The target was serine acetyltransferase.

Target sequence: MTSTAPPAALAGTPASRLRQDFEAWARASGRRADFRLALRLAFLEPGFQLALSLRLQEALGRVPLVGRALRRLLWYATTIGTGCHIATGASFGGGLYMPHPTGIVIGSGARVGSHASIFQQVTLGRRDPDVAGEPTVGDHCRLGAGAKILGAIRLGDHVSVGANAVVLADVPAGHTAVGIPARILAPT

Starting minibinder sequence: SDEPEELTDEEFEELKRKLLSPDSTEEEVMDALAAAVRALAAGDPKALIILPLTIIAAMMKPN

Computed backbone of the complex, before any changes:
């Protein structure tokens, strides 16, 4: 079995997770989740379009042969168009918020829970390119711009990662990781 | 099915009706996506209507 295995079971479908993405963006924008906003986000908002692409890639992967071929093309267009390299093996719960879709790199083994905020230049990857293992991130996490989260480590629910932090160890739920290498700060 | 396949006129009208209906389910939305993908691969221009409707329906439907 290669690294193309589908993501671990997520709640809902790509469609229901896309709905949750839309709701997260509506809340972040202070707007009602209505038809006008849906059109604006789908056609005019690059950060939402990155999330939309991820949901479409997953849905396309469920259609054998033709769907898998189109998924590869969509992945390529998305990678070139945004400058974000997000492997098709990575999984994301609903409510994904990526307001600045540039320089994000996420490896195929990465698992991200629901309601994550992921800012620009975040890496979820291996600590050593020759050693398997990518991060698992819980629900309601905020990954600050430039954060490097590396290795087979787990961030619990409600974790915040400071801008440019380098996280190389597990972070308990509700804690904050800051600095290089990151120090783990208890909730206040 | 996993091969390119154009939408008949009946299928196209039914998909539009389902996707515009407040009663459609998540499964119906996913089925519409699969049909639109196969139609797109067949070069069927009806896919260019169904795909955007499917995306909007997914965004607007309750979980």
């Amino acid at each position: 079995m290669t690294s193309t295995a589908p993501p671990a079971a997520l709640a809902g479908t790509p469609a229901s997770r896309l709905r949750q993405d839309f709701e997260a963006w509506a809340r972040a924008s202070g707007r009602r989740a209505d038809f006008r906003l849906a059109l604006r986000l789908a056609f005019l908002e690059p950060g939402f379009q990155l999330a939309l692409s991820l949901r479409l890639q997953e849905a396309l992967g469920r259609v054998p042969l033709v769907g898998r071929a189109l998924r590869r093309l969509l992945w390529y267009a998305t990678t070139i168009g945004t400058g974000c390299h997000i492997a098709t093996g990575a999984s994301f719960g609903g409510g994904l918020y990526m307001p600045h879709p540039t320089g994000i790199v996420i490896g195929s083994g990465a698992r991200v829970g629901s309601h994550a905020s992921i800012f620009q230049q975040v890496t979820l990857g291996r600590r050593d390119p020759d050693v398997a293992g990518e991060p698992t991130v819980g629900d309601h996490c905020r990954l600050g711009a430039g954060a490097k989260i590396l290795g087979a480590i787990r961030l619990g629910d409600h974790v915040s990662v400071g801008a440019n932090a380098v996280v190389l160890a597990d972070v308990p739920a509700g804690h904050t990781a800051v600095g290089i290498p990151a120090r783990i700060l208890a909730p206040t | 099915s996993d091969e390119p396949e154009e939408l008949t006129d009946e299928e196209f009208e039914e998909l539009k009706r389902k996707l515009l209906s407040p009663d459609s389910t998540e499964e119906e939305v996913m089925d519409a996506l699969a049909a639109a993908v196969r139609a797109l691969a067949a070069g069927d221009p009806k896919a260019l209507i169904i795909l955007p409707l499917t995306i909007i329906a997914a965004m607007m439907k309750p979980n």

All structures and binding effects described here were computed, and none was measured.

The first mutant, with glutamate in place of the binder's Lys61, was predicted to bind more weakly than the starting design. The lysine sat in a loop and only grazed target Arg19. An opposite charge might have seemed a good partner for the arginine, but the mutant could not be placed reliably on the target, so the cause remained unclear.

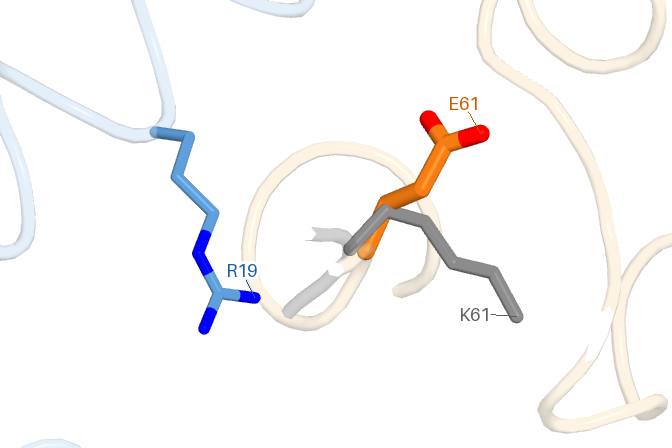
Glutamate in place of Lys61 near target Arg19, with the old side chain in gray, the new one in orange and the target in blue. Here and below, any dashes link polar atoms that lie close in one sampled model; the discussion ignores those that don't recur across predictions.

Leucine in place of Met59, in the binder's third helix, was predicted to be severely damaging. The methionine had lain against target Leu18, Phe22, Ala38, Ala42 and Phe48, and no dependable binding mode emerged without it. In this design, a flexible, unbranched chain may have fitted that hydrophobic pocket more readily.

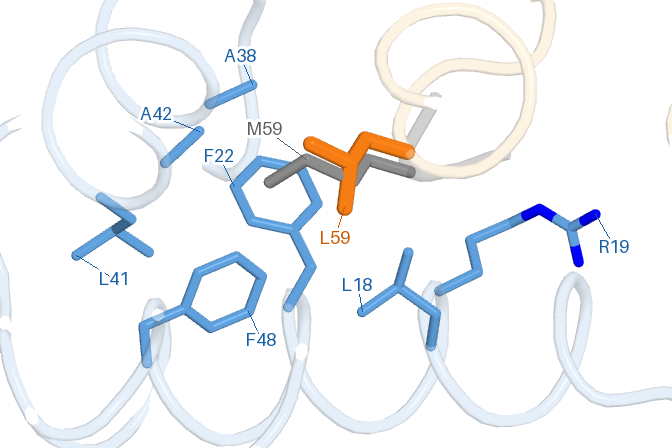
Leucine in place of Met59, among target Leu18, Phe22, Ala38, Ala42 and Phe48.

With aspartate in place of Glu26, in the binder's second helix, predicted binding was greatly improved. The glutamate had rested against target Ser16, whereas the aspartate contacted target Thr13 and formed a hydrogen bond with it. The charge was the same, so the shorter side chain probably positioned its carboxylate better for this polar edge of the site. This mutant became the best design so far.

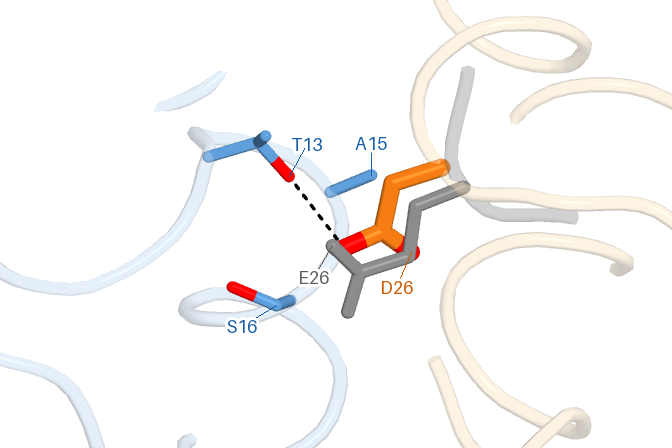
Aspartate in place of Glu26, beside target Thr13, Ala15 and Ser16.

Histidine in place of Asn63, the binder's last residue, reduced predicted binding relative to that design. The asparagine had only skimmed target Ser16 and Arg19. The histidine lay against both and against target Gln20, and Arg19 gained hydrogen bonds to the histidine and to the backbone of binder Ala58. These added contacts did not explain the loss, and the edit was dropped.

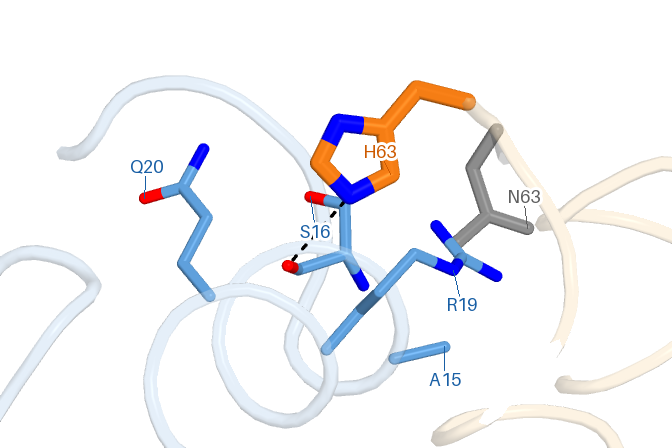
Histidine in place of Asn63, near target Ser16, Arg19 and Gln20.

The next mutant combined isoleucine in place of Val29 with glutamate in place of Met30, both in the second helix, and was predicted to bind more tightly. Position 29 stayed in marginal contact with target Ala15. Met30 had touched target Pro14, Ala59 and Arg62, while the glutamate met target Thr13 and hydrogen-bonded to the Ala15 backbone. Elsewhere, binder Pro4, Val37 and Leu40 found new contacts, and some with target Pro64 and Val66 were lost. Neither edit could be credited alone, and both were carried forward.

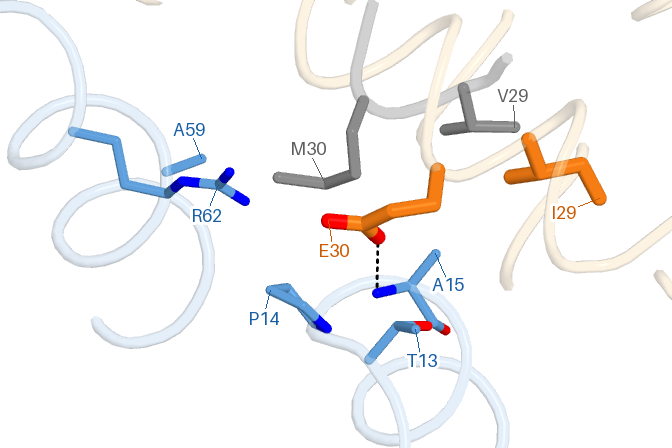
Isoleucine in place of Val29 and glutamate in place of Met30, with target Thr13, Pro14, Ala15, Ala59 and Arg62.

Tryptophan in place of Glu30, together with tryptophan in place of Leu51, sharply reduced predicted binding. Glu30 had supplied the hydrogen bond to target Ala15, and Leu51, in the third helix, had scarcely reached target Leu56. The mutant gave no trustworthy model of the complex. One or both large rings may have been too bulky, and neither was kept.

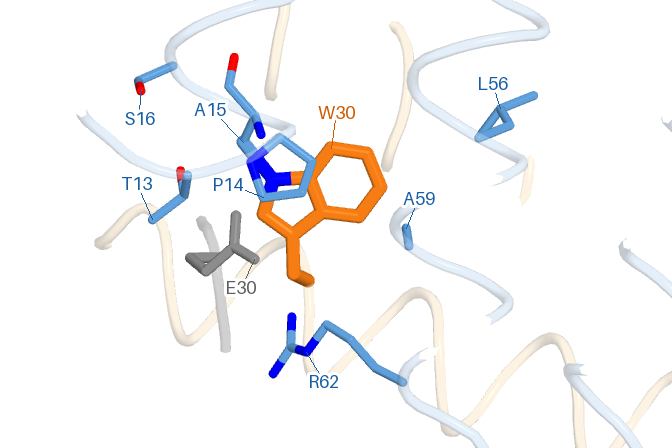
Tryptophan in place of Glu30, near target Thr13, Pro14, Ala15, Ala59 and Arg62.

A mutant with leucine in place of Glu3 and alanine in place of Leu33 was predicted to bind far more weakly. In the binder's opening loop, Leu3 settled against target Pro64, which the glutamate had only brushed, and at the other end binder Lys61 gained contacts with target Arg19. In the second helix, however, Leu33 had leaned on target Ala59, and alanine made no lasting contact. Losing that hydrophobic bulk plausibly outweighed the gains, although the edits were not tested separately.

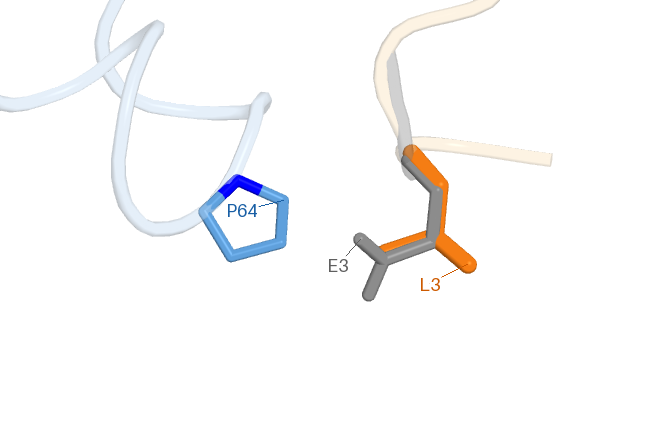
Leucine in place of Glu3, next to target Pro64.

Phenylalanine in place of Leu33 was predicted to be advantageous. Where the leucine had reached only target Ala59, the ring covered Leu56, Ala59 and Leu60, suggesting that this nonpolar face of a target helix had room for a larger partner. Several peripheral contacts were exchanged, and the backbone of binder Ala58 gained a hydrogen bond to target Arg19. Phe33 joined the best design so far.

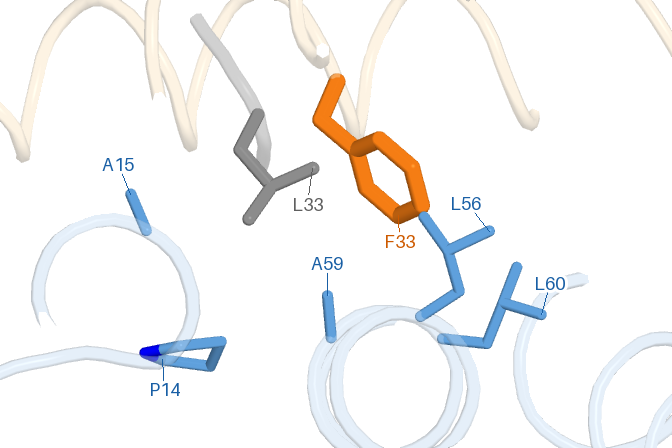
Phenylalanine in place of Leu33, with target Leu56, Ala59 and Leu60.

Pairing proline in place of Asp26 with leucine in place of Met59 was predicted to be highly damaging. By this stage Asp26 formed a salt bridge with target Arg19, whereas proline made no stable contact. Leu59 retained the methionine's partners, target Leu18, Phe22, Ala38 and Phe48, and its backbone hydrogen-bonded to Arg19. The binder also shifted, and its Phe33 lost touch with target Leu60. The missing salt bridge or proline's rigid backbone may have contributed, but the leucine could not be ruled out.

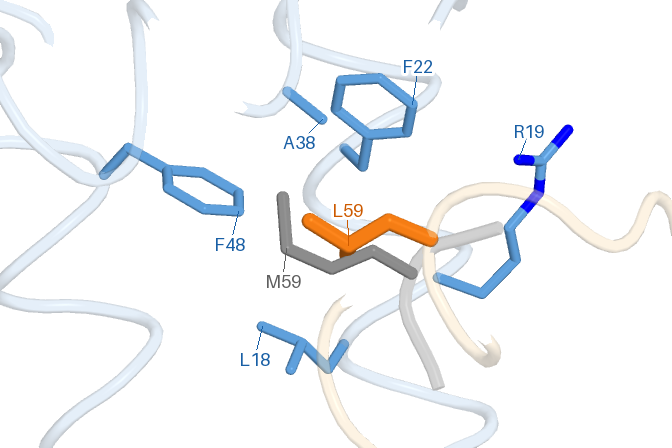
Leucine in place of Met59, with target Leu18, Arg19, Phe22, Ala38 and Phe48.

With valine in place of Ser24 and methionine in place of Glu30, predicted binding was improved. Position 24, in a binder loop, had no consistent contact before or after. Glu30 had by now formed a hydrogen bond with target Thr13 and a salt bridge with target Arg62. The restored methionine instead lay along both residues and against target Pro14 and Ala59. Broader nonpolar contact may have repaid the lost polar bonds, though an indirect effect of the valine was also possible. Both edits were retained.

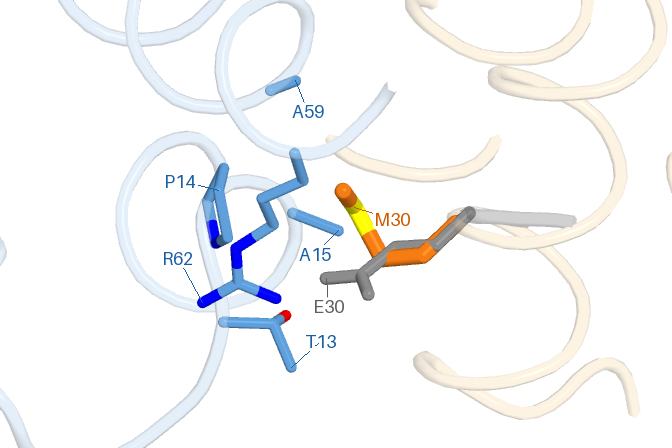
Methionine in place of Glu30, beside target Thr13, Pro14, Ala59 and Arg62.

Aspartate in place of Met30 gave a mutant predicted to bind more weakly than the best design so far. The aspartate hydrogen-bonded to target Thr13 and the backbone of target Ala15, but gave up the methionine's contacts with target Pro14, Ala59 and Arg62. A short acid seemingly could not make up for the surface that the longer chain had covered.

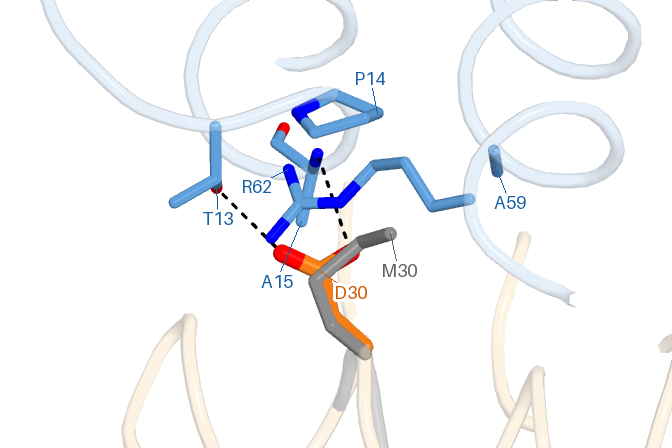
Aspartate in place of Met30, near target Thr13, Pro14, Ala15, Ala59 and Arg62.

Valine in place of Arg38, in the second helix, was predicted to be damaging. Both side chains made only glancing contact with target Val63 and Val66. In the mutant, binder Asp2 and Pro4 came away from target Pro64 and Val66, so the arginine may have mattered indirectly.

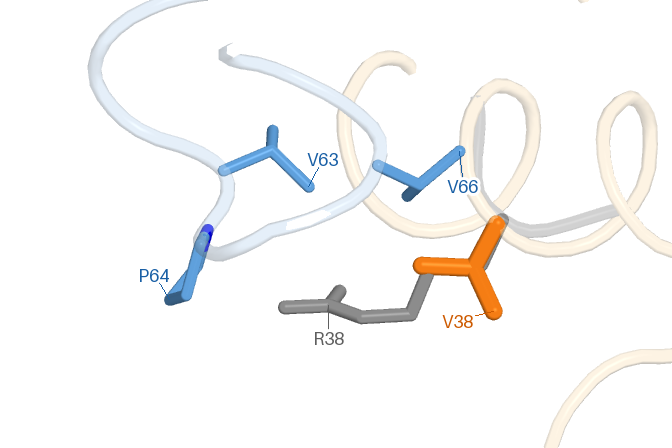
Valine in place of Arg38, near target Val63, Pro64 and Val66.

Phenylalanine in place of Arg38 reduced predicted binding as well. Unlike the arginine, the ring sat against target Val63 and Val66, so the contacts offered no reason for the loss. Neither hydrophobic replacement helped despite the nonpolar neighbors, and Arg38 stayed.

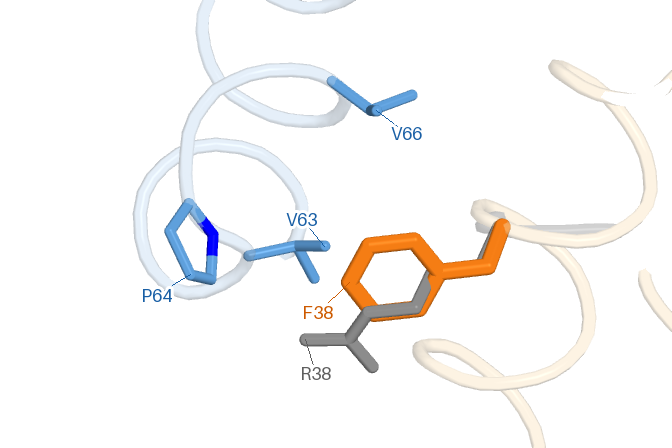
Phenylalanine in place of Arg38, near target Val63, Pro64 and Val66.

Tyrosine in place of Asp26 left predicted binding essentially unchanged. The aspartate had touched target Ser16 and formed the salt bridge with target Arg19, while the tyrosine spread over both and over target Ala15. Arg19 also switched its backbone partner from binder Ala58 to Met59. The ring's wider contact probably offset the lost charge pair, and Asp26 was kept.

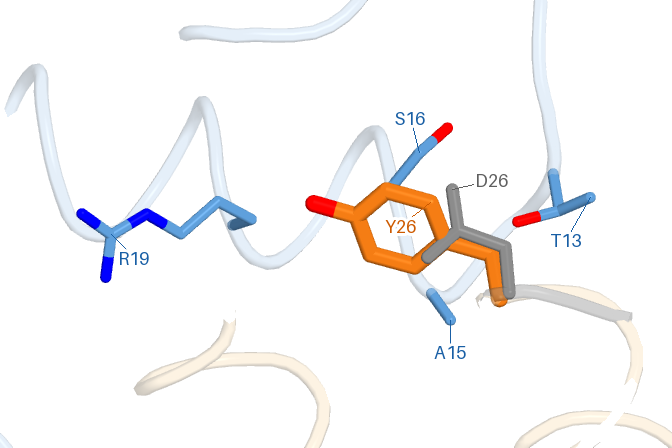
Tyrosine in place of Asp26, with target Ala15, Ser16 and Arg19.

Leucine in place of Met59, made alone on the best design so far, was predicted to be tolerated. The leucine held on to target Leu18 and Phe22 and made a backbone hydrogen bond to target Arg19, but no longer reached target Ala38 or Phe48. Binder Met60 also lost contact with Phe22. The same edit had been severely damaging in the predictions for the starting design, so the intervening edits may have made the interface less dependent on this pocket. With no clear gain, Met59 remained.

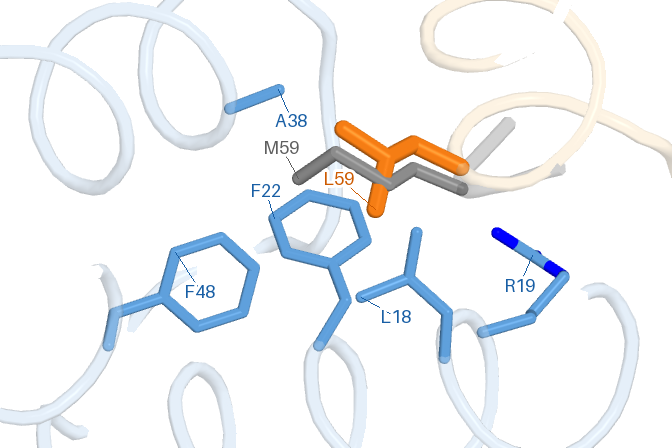
Leucine in place of Met59, among target Leu18, Arg19, Phe22, Ala38 and Phe48.

The best design overall had valine in place of Ser24, aspartate in place of Glu26, isoleucine in place of Val29 and phenylalanine in place of Leu33. It was predicted to bind far more tightly than the starting design, and its interface was modelled with confidence.

Final sequence: SDEPEELTDEEFEELKRKLLSPDVTDEEIMDAFAAAVRALAAGDPKALIILPLTIIAAMMKPN

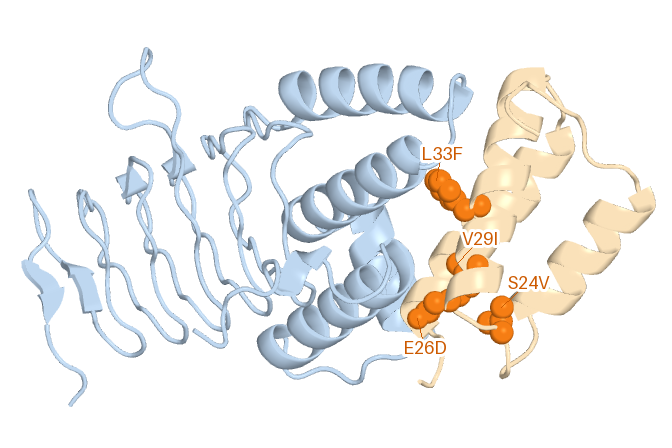
The final complex, with the target in pale blue, the binder in pale orange and the side chains that differ from the start as orange spheres.

The predictions favored a largely hydrophobic face built from the binder's second and third helices. On the second, they preferred a large nonpolar side chain, phenylalanine, at position 33 against target Leu56, Ala59 and Leu60, and methionine over aspartate at position 30 beside target Pro14. On the third, Ile55, Ile56 and Met60 covered target Leu56, Phe35 and Phe22, and methionine was the safer choice at position 59 for the pocket around target Leu18. At the polar edge near target Ser16 and Arg19, binder position 26 did better with aspartate than with glutamate, and tyrosine did about as well as aspartate. Val24 and Ile29 arrived only alongside other edits, so their own worth was unresolved.

The predictions argued against hydrophobic replacements for binder Arg38, glutamate at position 61 and histidine at position 63. They also disfavored the paired edits that included proline at 26, alanine at 33 or tryptophans at 30 and 51. Extra contacts at the rim of the interface were no guarantee of tighter predicted binding.